Side-chain changes in a minibinder against a bacterial resolvase

The target is a resolvase protein from the Terrabacteria group, possibly a single domain of it. Its site comprises a largely helical stretch from Leu16 to Asp39, a helical patch around Asn106 and Glu109, and a strand from Gly156 to Glu161. All structures and outcomes here are computed, so each shift in binding is a prediction rather than a measurement.

Target sequence: MKFIKDKDIKLAFVTLVNKLIFGKDSILTPLLKSLNSVDSKEEVEKINKIEEGLEKLKERKEVLSKLITSGVLDASIYAKESSEISSEESYLLREKERSKKAILGNDEEIRELEKLIGILGKSEIIDHFEDDLLEEIIDHIQVVNRETLDFHLKCGLVLREEVKEDV

Starting binder sequence: QIKFFELRIKNAETAEELMKTAEEIFEEIDEKTDSSSLVSLLVEVFKVLFKEAAKRDRSSAKEAFQIYWDFFPPR

Here is the predicted structure of the unmutated complex.
Amino acid sequence: MKFIKDKDIKLAFVTLVNKLIFGKDSILTPLLKSLNSVDSKEEVEKINKIEEGLEKLKERKEVLSKLITSGVLDASIYAKESSEISSEESYLLREKERSKKAILGNDEEIRELEKLIGILGKSEIIDHFEDDLLEEIIDHIQVVNRETLDFHLKCGLVLREEVKEDV
Amino acid sequence: QIKFFELRIKNAETAEELMKTAEEIFEEIDEKTDSSSLVSLLVEVFKVLFKEAAKRDRSSAKEAFQIYWDFFPPR
Repeated sequence: MKFIKDKDIKLAFVTLVNKLIFGKDSILTPLLKSLNSVDSKEEVEKINKIEEGLEKLKERKEVLSKLITSGVLDASIYAKESSEISSEESYLLREKERSKKAILGNDEEIRELEKLIGILGKSEIIDHFEDDLLEEIIDHIQVVNRETLDFHLKCGLVLREEVKEDV
Repeated sequence: QIKFFELRIKNAETAEELMKTAEEIFEEIDEKTDSSSLVSLLVEVFKVLFKEAAKRDRSSAKEAFQIYWDFFPPR
């Protein structure tokens, strides 16, 4: 049976929080500084390049449309080129949306990490589980197996804890 | 001693090589360092690792944290 008791999950969370409190300045603060040094400018540059590519595809579509309408262009060539343009356009639009989501996710992760560090800065080692603290820090808990949990934090970290009853 | 670890970290060419090198270094530290010095040395190596990973991308920086977390003393 692959079942982990609620009390064991709660103990794993208390352990995780105490490790974070202990390592706040040595671990989390350097992480925050590093994430801030890799800002969203790179993703913005990607979006600008994608928009340039989309504009060039739009210009090609307009040229192809004029050529087929004027009777200068063979229909089979028009169909092939139009299909290639549509495929590249779809690719660029998906990449643009991915980059937009990355920018929003990066900003949210930084805010959540700052919030976590603030919570931990007020805290001393805890000796019991608190529902409110779990809800503030954890997005969800993934059961990997009977002995292992992955805590998915709202700040984007995935922290693995072992479920041990006698140590 | 930290300078040798720093050189190994900086010589990694890919994110995969960086993470493999980091795991090897943390294992070496865990084997060779008594408990009184262990956390201090891990933190110093982590700072170097994290800075190098962040130069590559955010994903590498988060992965570096996961590796450090695996070696962080639970008690």

The 75-residue starting binder has no reliably modelled position on the target. Each step alters the best design so far, called the current lead, and is compared with it. Changes always refer to binder residues.

The first step is Phe46Tyr, in helix 3. If it goes ahead, the starting design is predicted to remain the better binder. Neither version docks convincingly, so contacts cannot explain the cost of the added hydroxyl.

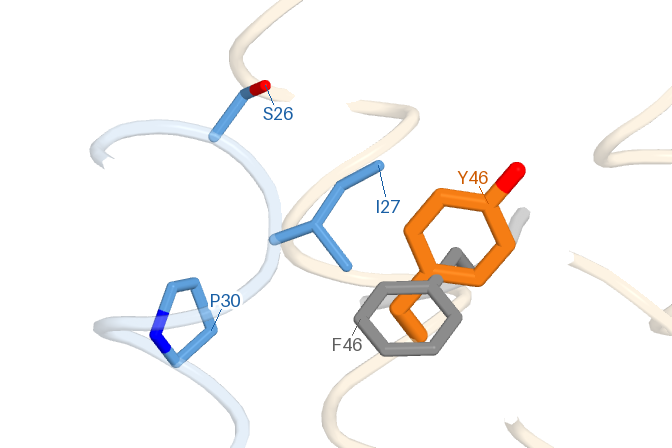
Phe46Tyr near target Ser26, Ile27 and Pro30, with the old side chain in gray, the new one in orange and target residues in blue. The close-ups each come from a single predicted structure, whose polar contacts are dashed; only those that persist from model to model count as bonds in the text.

Trp69Tyr, in helix 4, makes the design a better predicted binder than the current lead. A definite pose now emerges, with Tyr69 lying against target Lys19, Leu159 and Glu161 and hydrogen bonding to Glu161. A smaller ring with a polar tip plausibly suits this mix of greasy and charged neighbours. Tyr69 is carried forward.

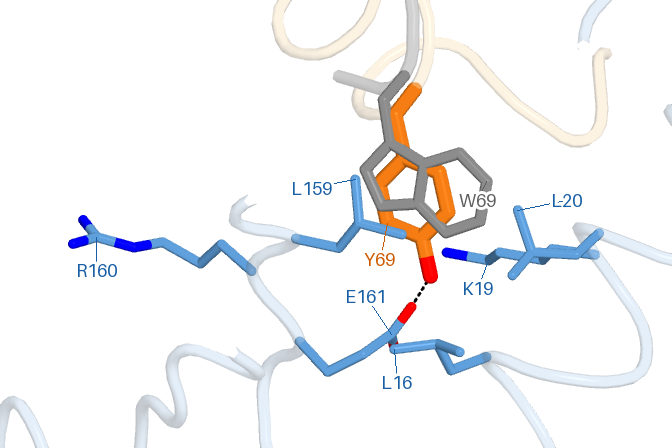
Trp69Tyr with target Leu16, Lys19, Leu20 and Leu159 to Glu161.

For Pro73Asp, in the loop after helix 4, computed affinity falls below that of the current lead. Pro73 rests against target Lys19, and although aspartate might pair with that lysine, the variant has no dependable pose. Proline's rigidity may help hold the loop in shape.

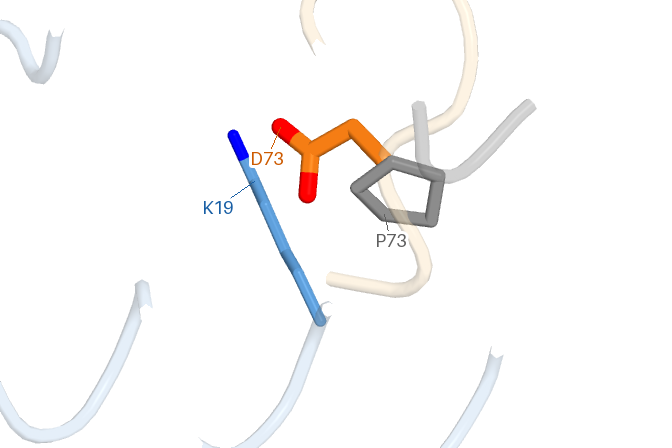
Pro73Asp beside target Lys19.

With Phe50Leu, in helix 3, the binder is expected to grip the target better. Leucine touches the same target residues as phenylalanine: Pro30, Leu31 and Ser34. Elsewhere, binder Arg58 gains a hydrogen bond to the backbone of target Asn106, and binder Tyr69 reaches target Leu20, suggesting that the smaller side chain lets the helices settle more closely. Leu50 joins the current lead.

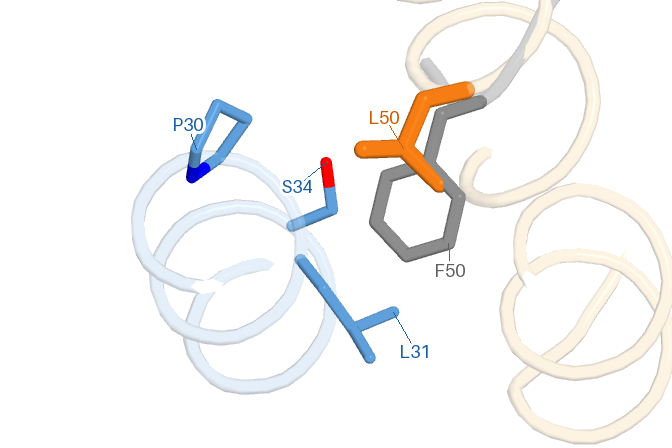
Phe50Leu with target Pro30, Leu31 and Ser34.

If Leu50Ala/Arg58Met is adopted, predicted binding falls far short of the current lead. No credible pose remains. Alanine shortens the side chain covering target Pro30, Leu31 and Ser34. In helix 4, methionine cannot reproduce Arg58's salt bridge to target Glu109 or its hydrogen bonds to Asn106. Either loss could be responsible.

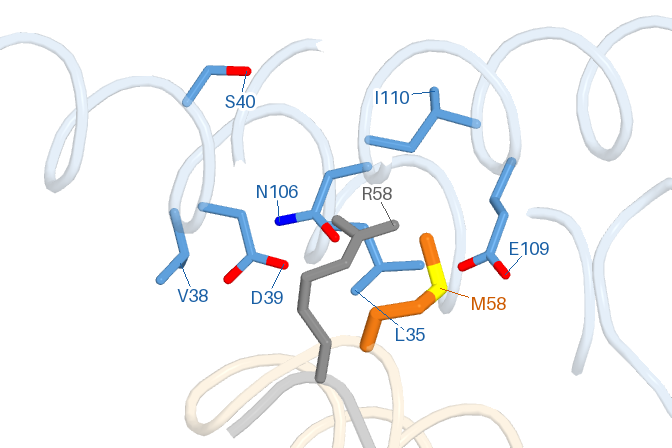
Arg58Met with target Leu35, Val38, Asp39, Asn106 and Glu109.

Gln66Glu, in helix 4, yields a roughly equivalent binder in the prediction. Both side chains lie against target Val158 and hydrogen bond to its backbone, so the added charge appears to matter little. The current lead keeps Gln66.

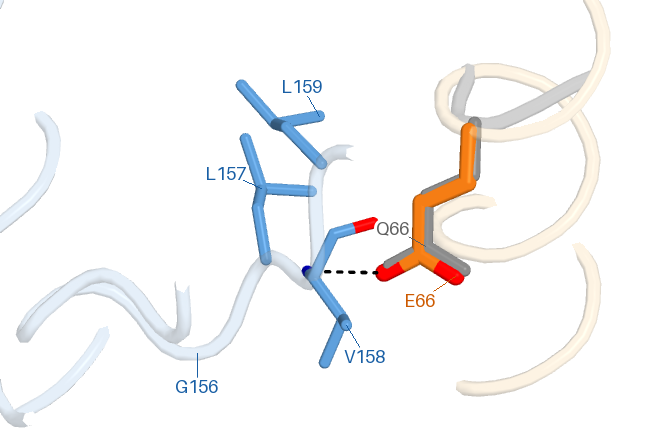
Gln66Glu beside the target strand from Gly156 to Leu159.

For Phe46Tyr/Lys62Ile, modelled affinity is lower than the current lead's. Tyr46 keeps the contact with target Ile27 and adds a hydrogen bond to its backbone. In helix 4, however, Ile62 gives up lysine's salt bridge to target Glu109 and only grazes Leu157 and its surroundings. Binder Phe72 also leaves target Gly23. The lost charge pair is a plausible cause, but Tyr46 was also unfavourable alone in the starting design.

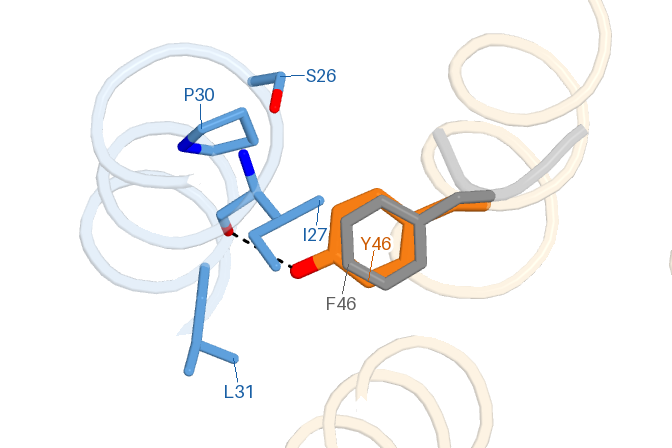
Phe46Tyr with target Ser26, Ile27, Pro30 and Leu31.

With Ala54Asp, in helix 3, the binder is predicted to hold the target far less well. Ala54 sits against target Ser34, whereas the aspartate variant finds no settled placement. There is probably too little room or water here for a carboxylate.

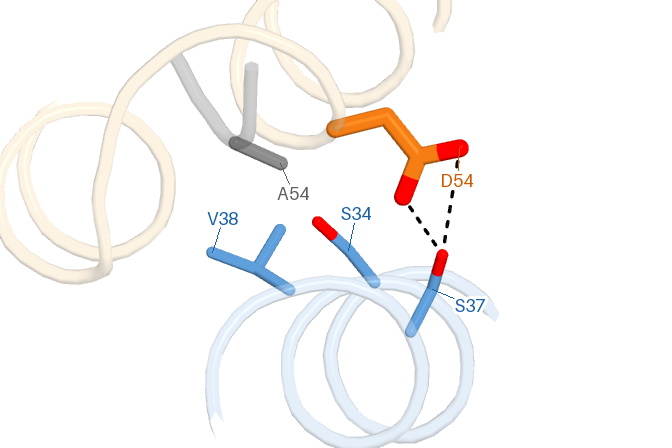
Ala54Asp with target Ser34, Ser37 and Val38.

If Tyr68Arg goes ahead in helix 4, the current lead is expected to be by far the better binder. Tyr68 covers target Ile27, while arginine makes no lasting contact with the target. New contacts appear elsewhere, including binder Asp70 with target Lys19, but Leu50 loses target Ser34 and Tyr69 loses its packing on Glu161. Ile27 seems to need a hydrophobic partner.

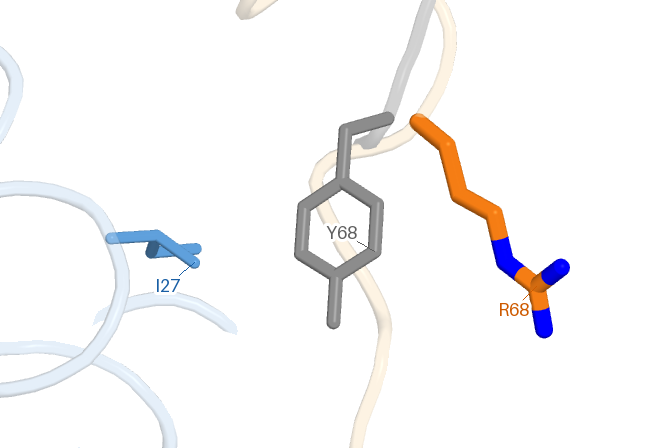
Tyr68Arg beside target Ile27.

Ala61Val/Tyr68Leu, both in helix 4, makes the design a far better predicted binder. Ala61 only brushes target Leu31 and Leu35, whereas valine packs against Leu35. Leu68 maintains the contact with target Ile27. Binder Val39 gains target Phe22, while Leu50 loses Leu31. A closer hydrophobic fit is the likely explanation, although neither change can be credited alone. Both are carried forward.

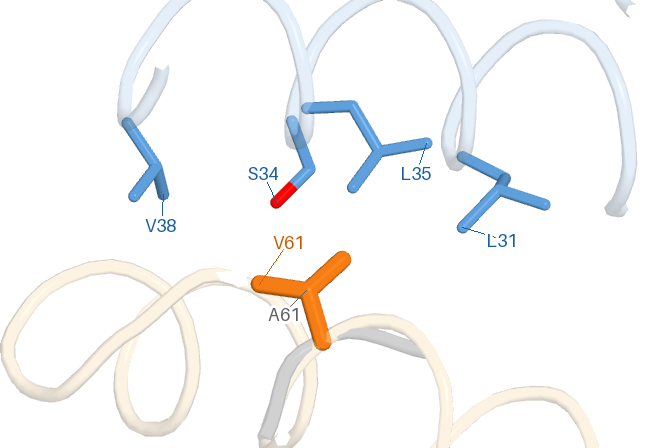
Ala61Val with target Leu31, Ser34, Leu35 and Val38.

For Phe72Met/Pro73Glu, both in the terminal loop, predicted affinity declines from the current lead. Phe72 spans target Phe22, Gly23 and Ile27. Methionine keeps Ile27 and gains packing and a backbone hydrogen bond at Lys19, but releases the other two. Glu73, like the proline it replaces in this design, scarcely meets Lys19. Binder Arg75 takes over from Val39 at target Phe22. The gains apparently do not offset losing the aromatic ring, the proline or both.

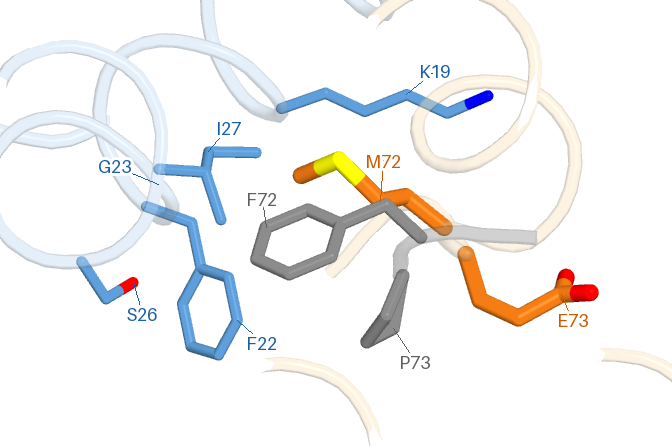
Phe72Met/Pro73Glu with target Lys19, Phe22, Gly23, Ser26 and Ile27.

With Lys62Glu/Pro73Phe, the modelled grip on the target is much weaker. Glu62 puts a negative charge beside target Glu109, where lysine formed a salt bridge. Phe73 packs on target Lys19 and Phe22 more fully than proline did, but binder Gln66 loses target Val158, and binder Arg75 approaches the like-charged target Arg160. Repulsion probably contributes, though the two changes are not separated.

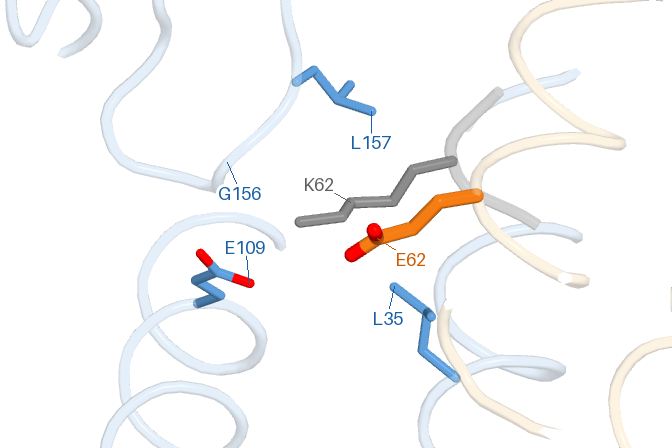
Lys62Glu with target Leu35, Glu109, Gly156 and Leu157.

If Val39Arg/Leu50Arg is made in helix 3, the current lead is predicted to bind far better than the variant. Arg39 still touches target Phe22, as valine did, while Arg50 keeps Ser34 but loses Pro30. Both changes bring charge to largely nonpolar surface with no salt bridge in return, which may explain the drop.

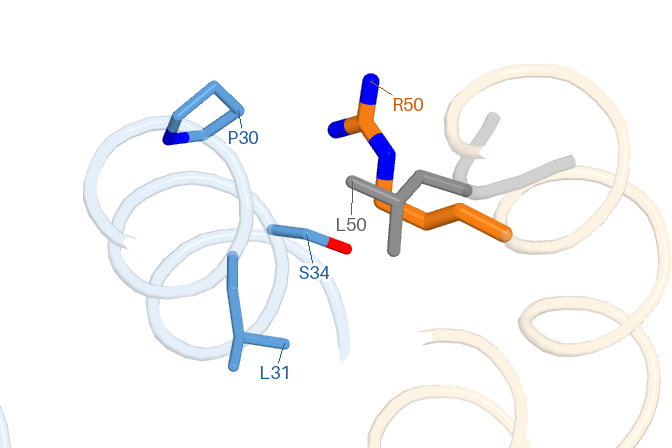
Leu50Arg with target Pro30, Leu31 and Ser34.

Lys62Ala/Tyr69Pro produces a much poorer binder in the prediction. The variant cannot be placed with confidence. Alanine removes the charge that pairs with target Glu109, while proline removes the ring that contacts Lys19, Leu20, Leu159 and Glu161 and may also distort helix 4.

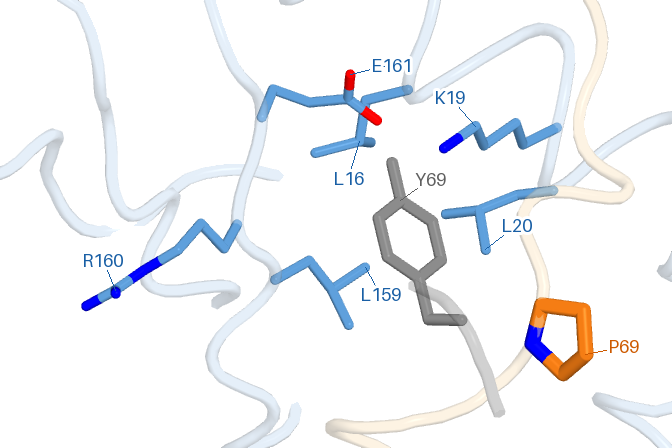
Tyr69Pro laid onto the earlier design's pose, with target Lys19, Leu20, Leu159 and Glu161.

For Lys62Pro, computed affinity is far below the current lead's. Again no reliable pose results. Proline cannot replace lysine's salt bridge to target Glu109 and is unlikely to reach Leu157. It also lacks the backbone NH that a helix needs, so the result may reflect disrupted structure as well as lost charge.

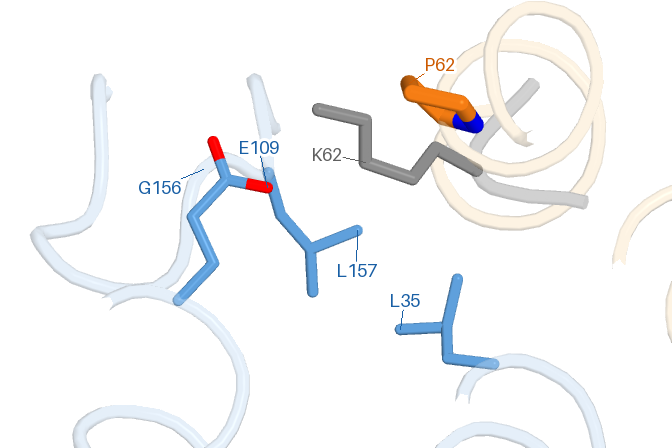
Lys62Pro laid onto the earlier design's pose, with target Leu35, Glu109, Gly156 and Leu157.

With Leu50Lys/Gln66Val, the binder is expected to grip the target less well. Lys50 retains target Pro30 but loses Ser34. Val66 cannot make glutamine's hydrogen bond to the backbone of target Val158 and only skims the strand. Both losses may contribute.

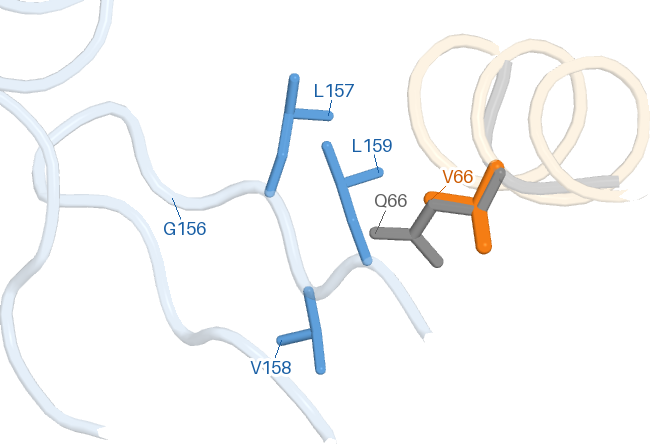
Gln66Val beside the target strand from Gly156 to Leu159.

The best design overall carries Phe50Leu/Ala61Val/Tyr68Leu/Trp69Tyr. It is predicted to bind far better than the starting design, and its interface is modelled with confidence.

Final binder sequence: QIKFFELRIKNAETAEELMKTAEEIFEEIDEKTDSSSLVSLLVEVFKVLLKEAAKRDRSSVKEAFQILYDFFPPR

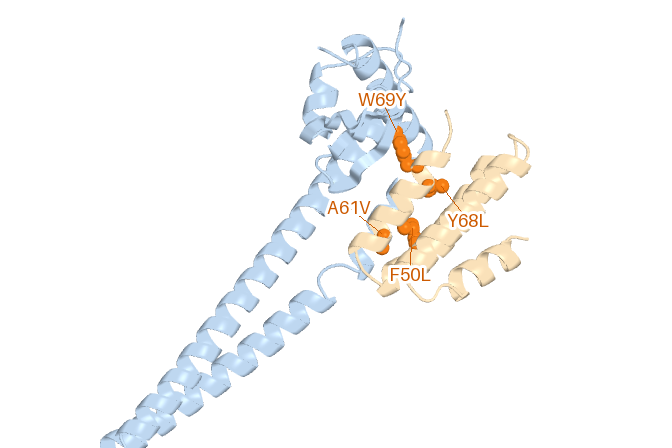
The final complex, with the target in pale blue, the binder in pale orange and side chains that differ from the start as orange spheres.

For this target, the predictions favor a hydrophobic centre supplied by binder helices 3 and 4. Phe46 and Leu68 cover target Ile27, Leu50 meets Pro30 and Ser34, and Val61 meets Leu35. Binder Phe65, which was never varied, spans target Ile27, Leu28, Leu31, Leu157 and Leu159. At one edge, binder Val39 and Phe72 contact target Phe22, and position 54 appears best kept small and uncharged.

Around this centre, the predictions favor matched polar groups. Binder Arg58 pairs with target Asp39 and Glu109 and hydrogen bonds to Asn106, while Lys62 also pairs with Glu109. Glutamine or glutamate at binder position 66 bonds to the backbone of target Val158, and Tyr69 combines packing with a hydrogen bond to Glu161. The models argue against charge at binder positions 54 and 68, proline within helix 4, and tyrosine at 46. Charge at 50 and replacement of Arg58, Lys62, Phe72 or Pro73 also look unfavourable, though much of that evidence comes from paired changes.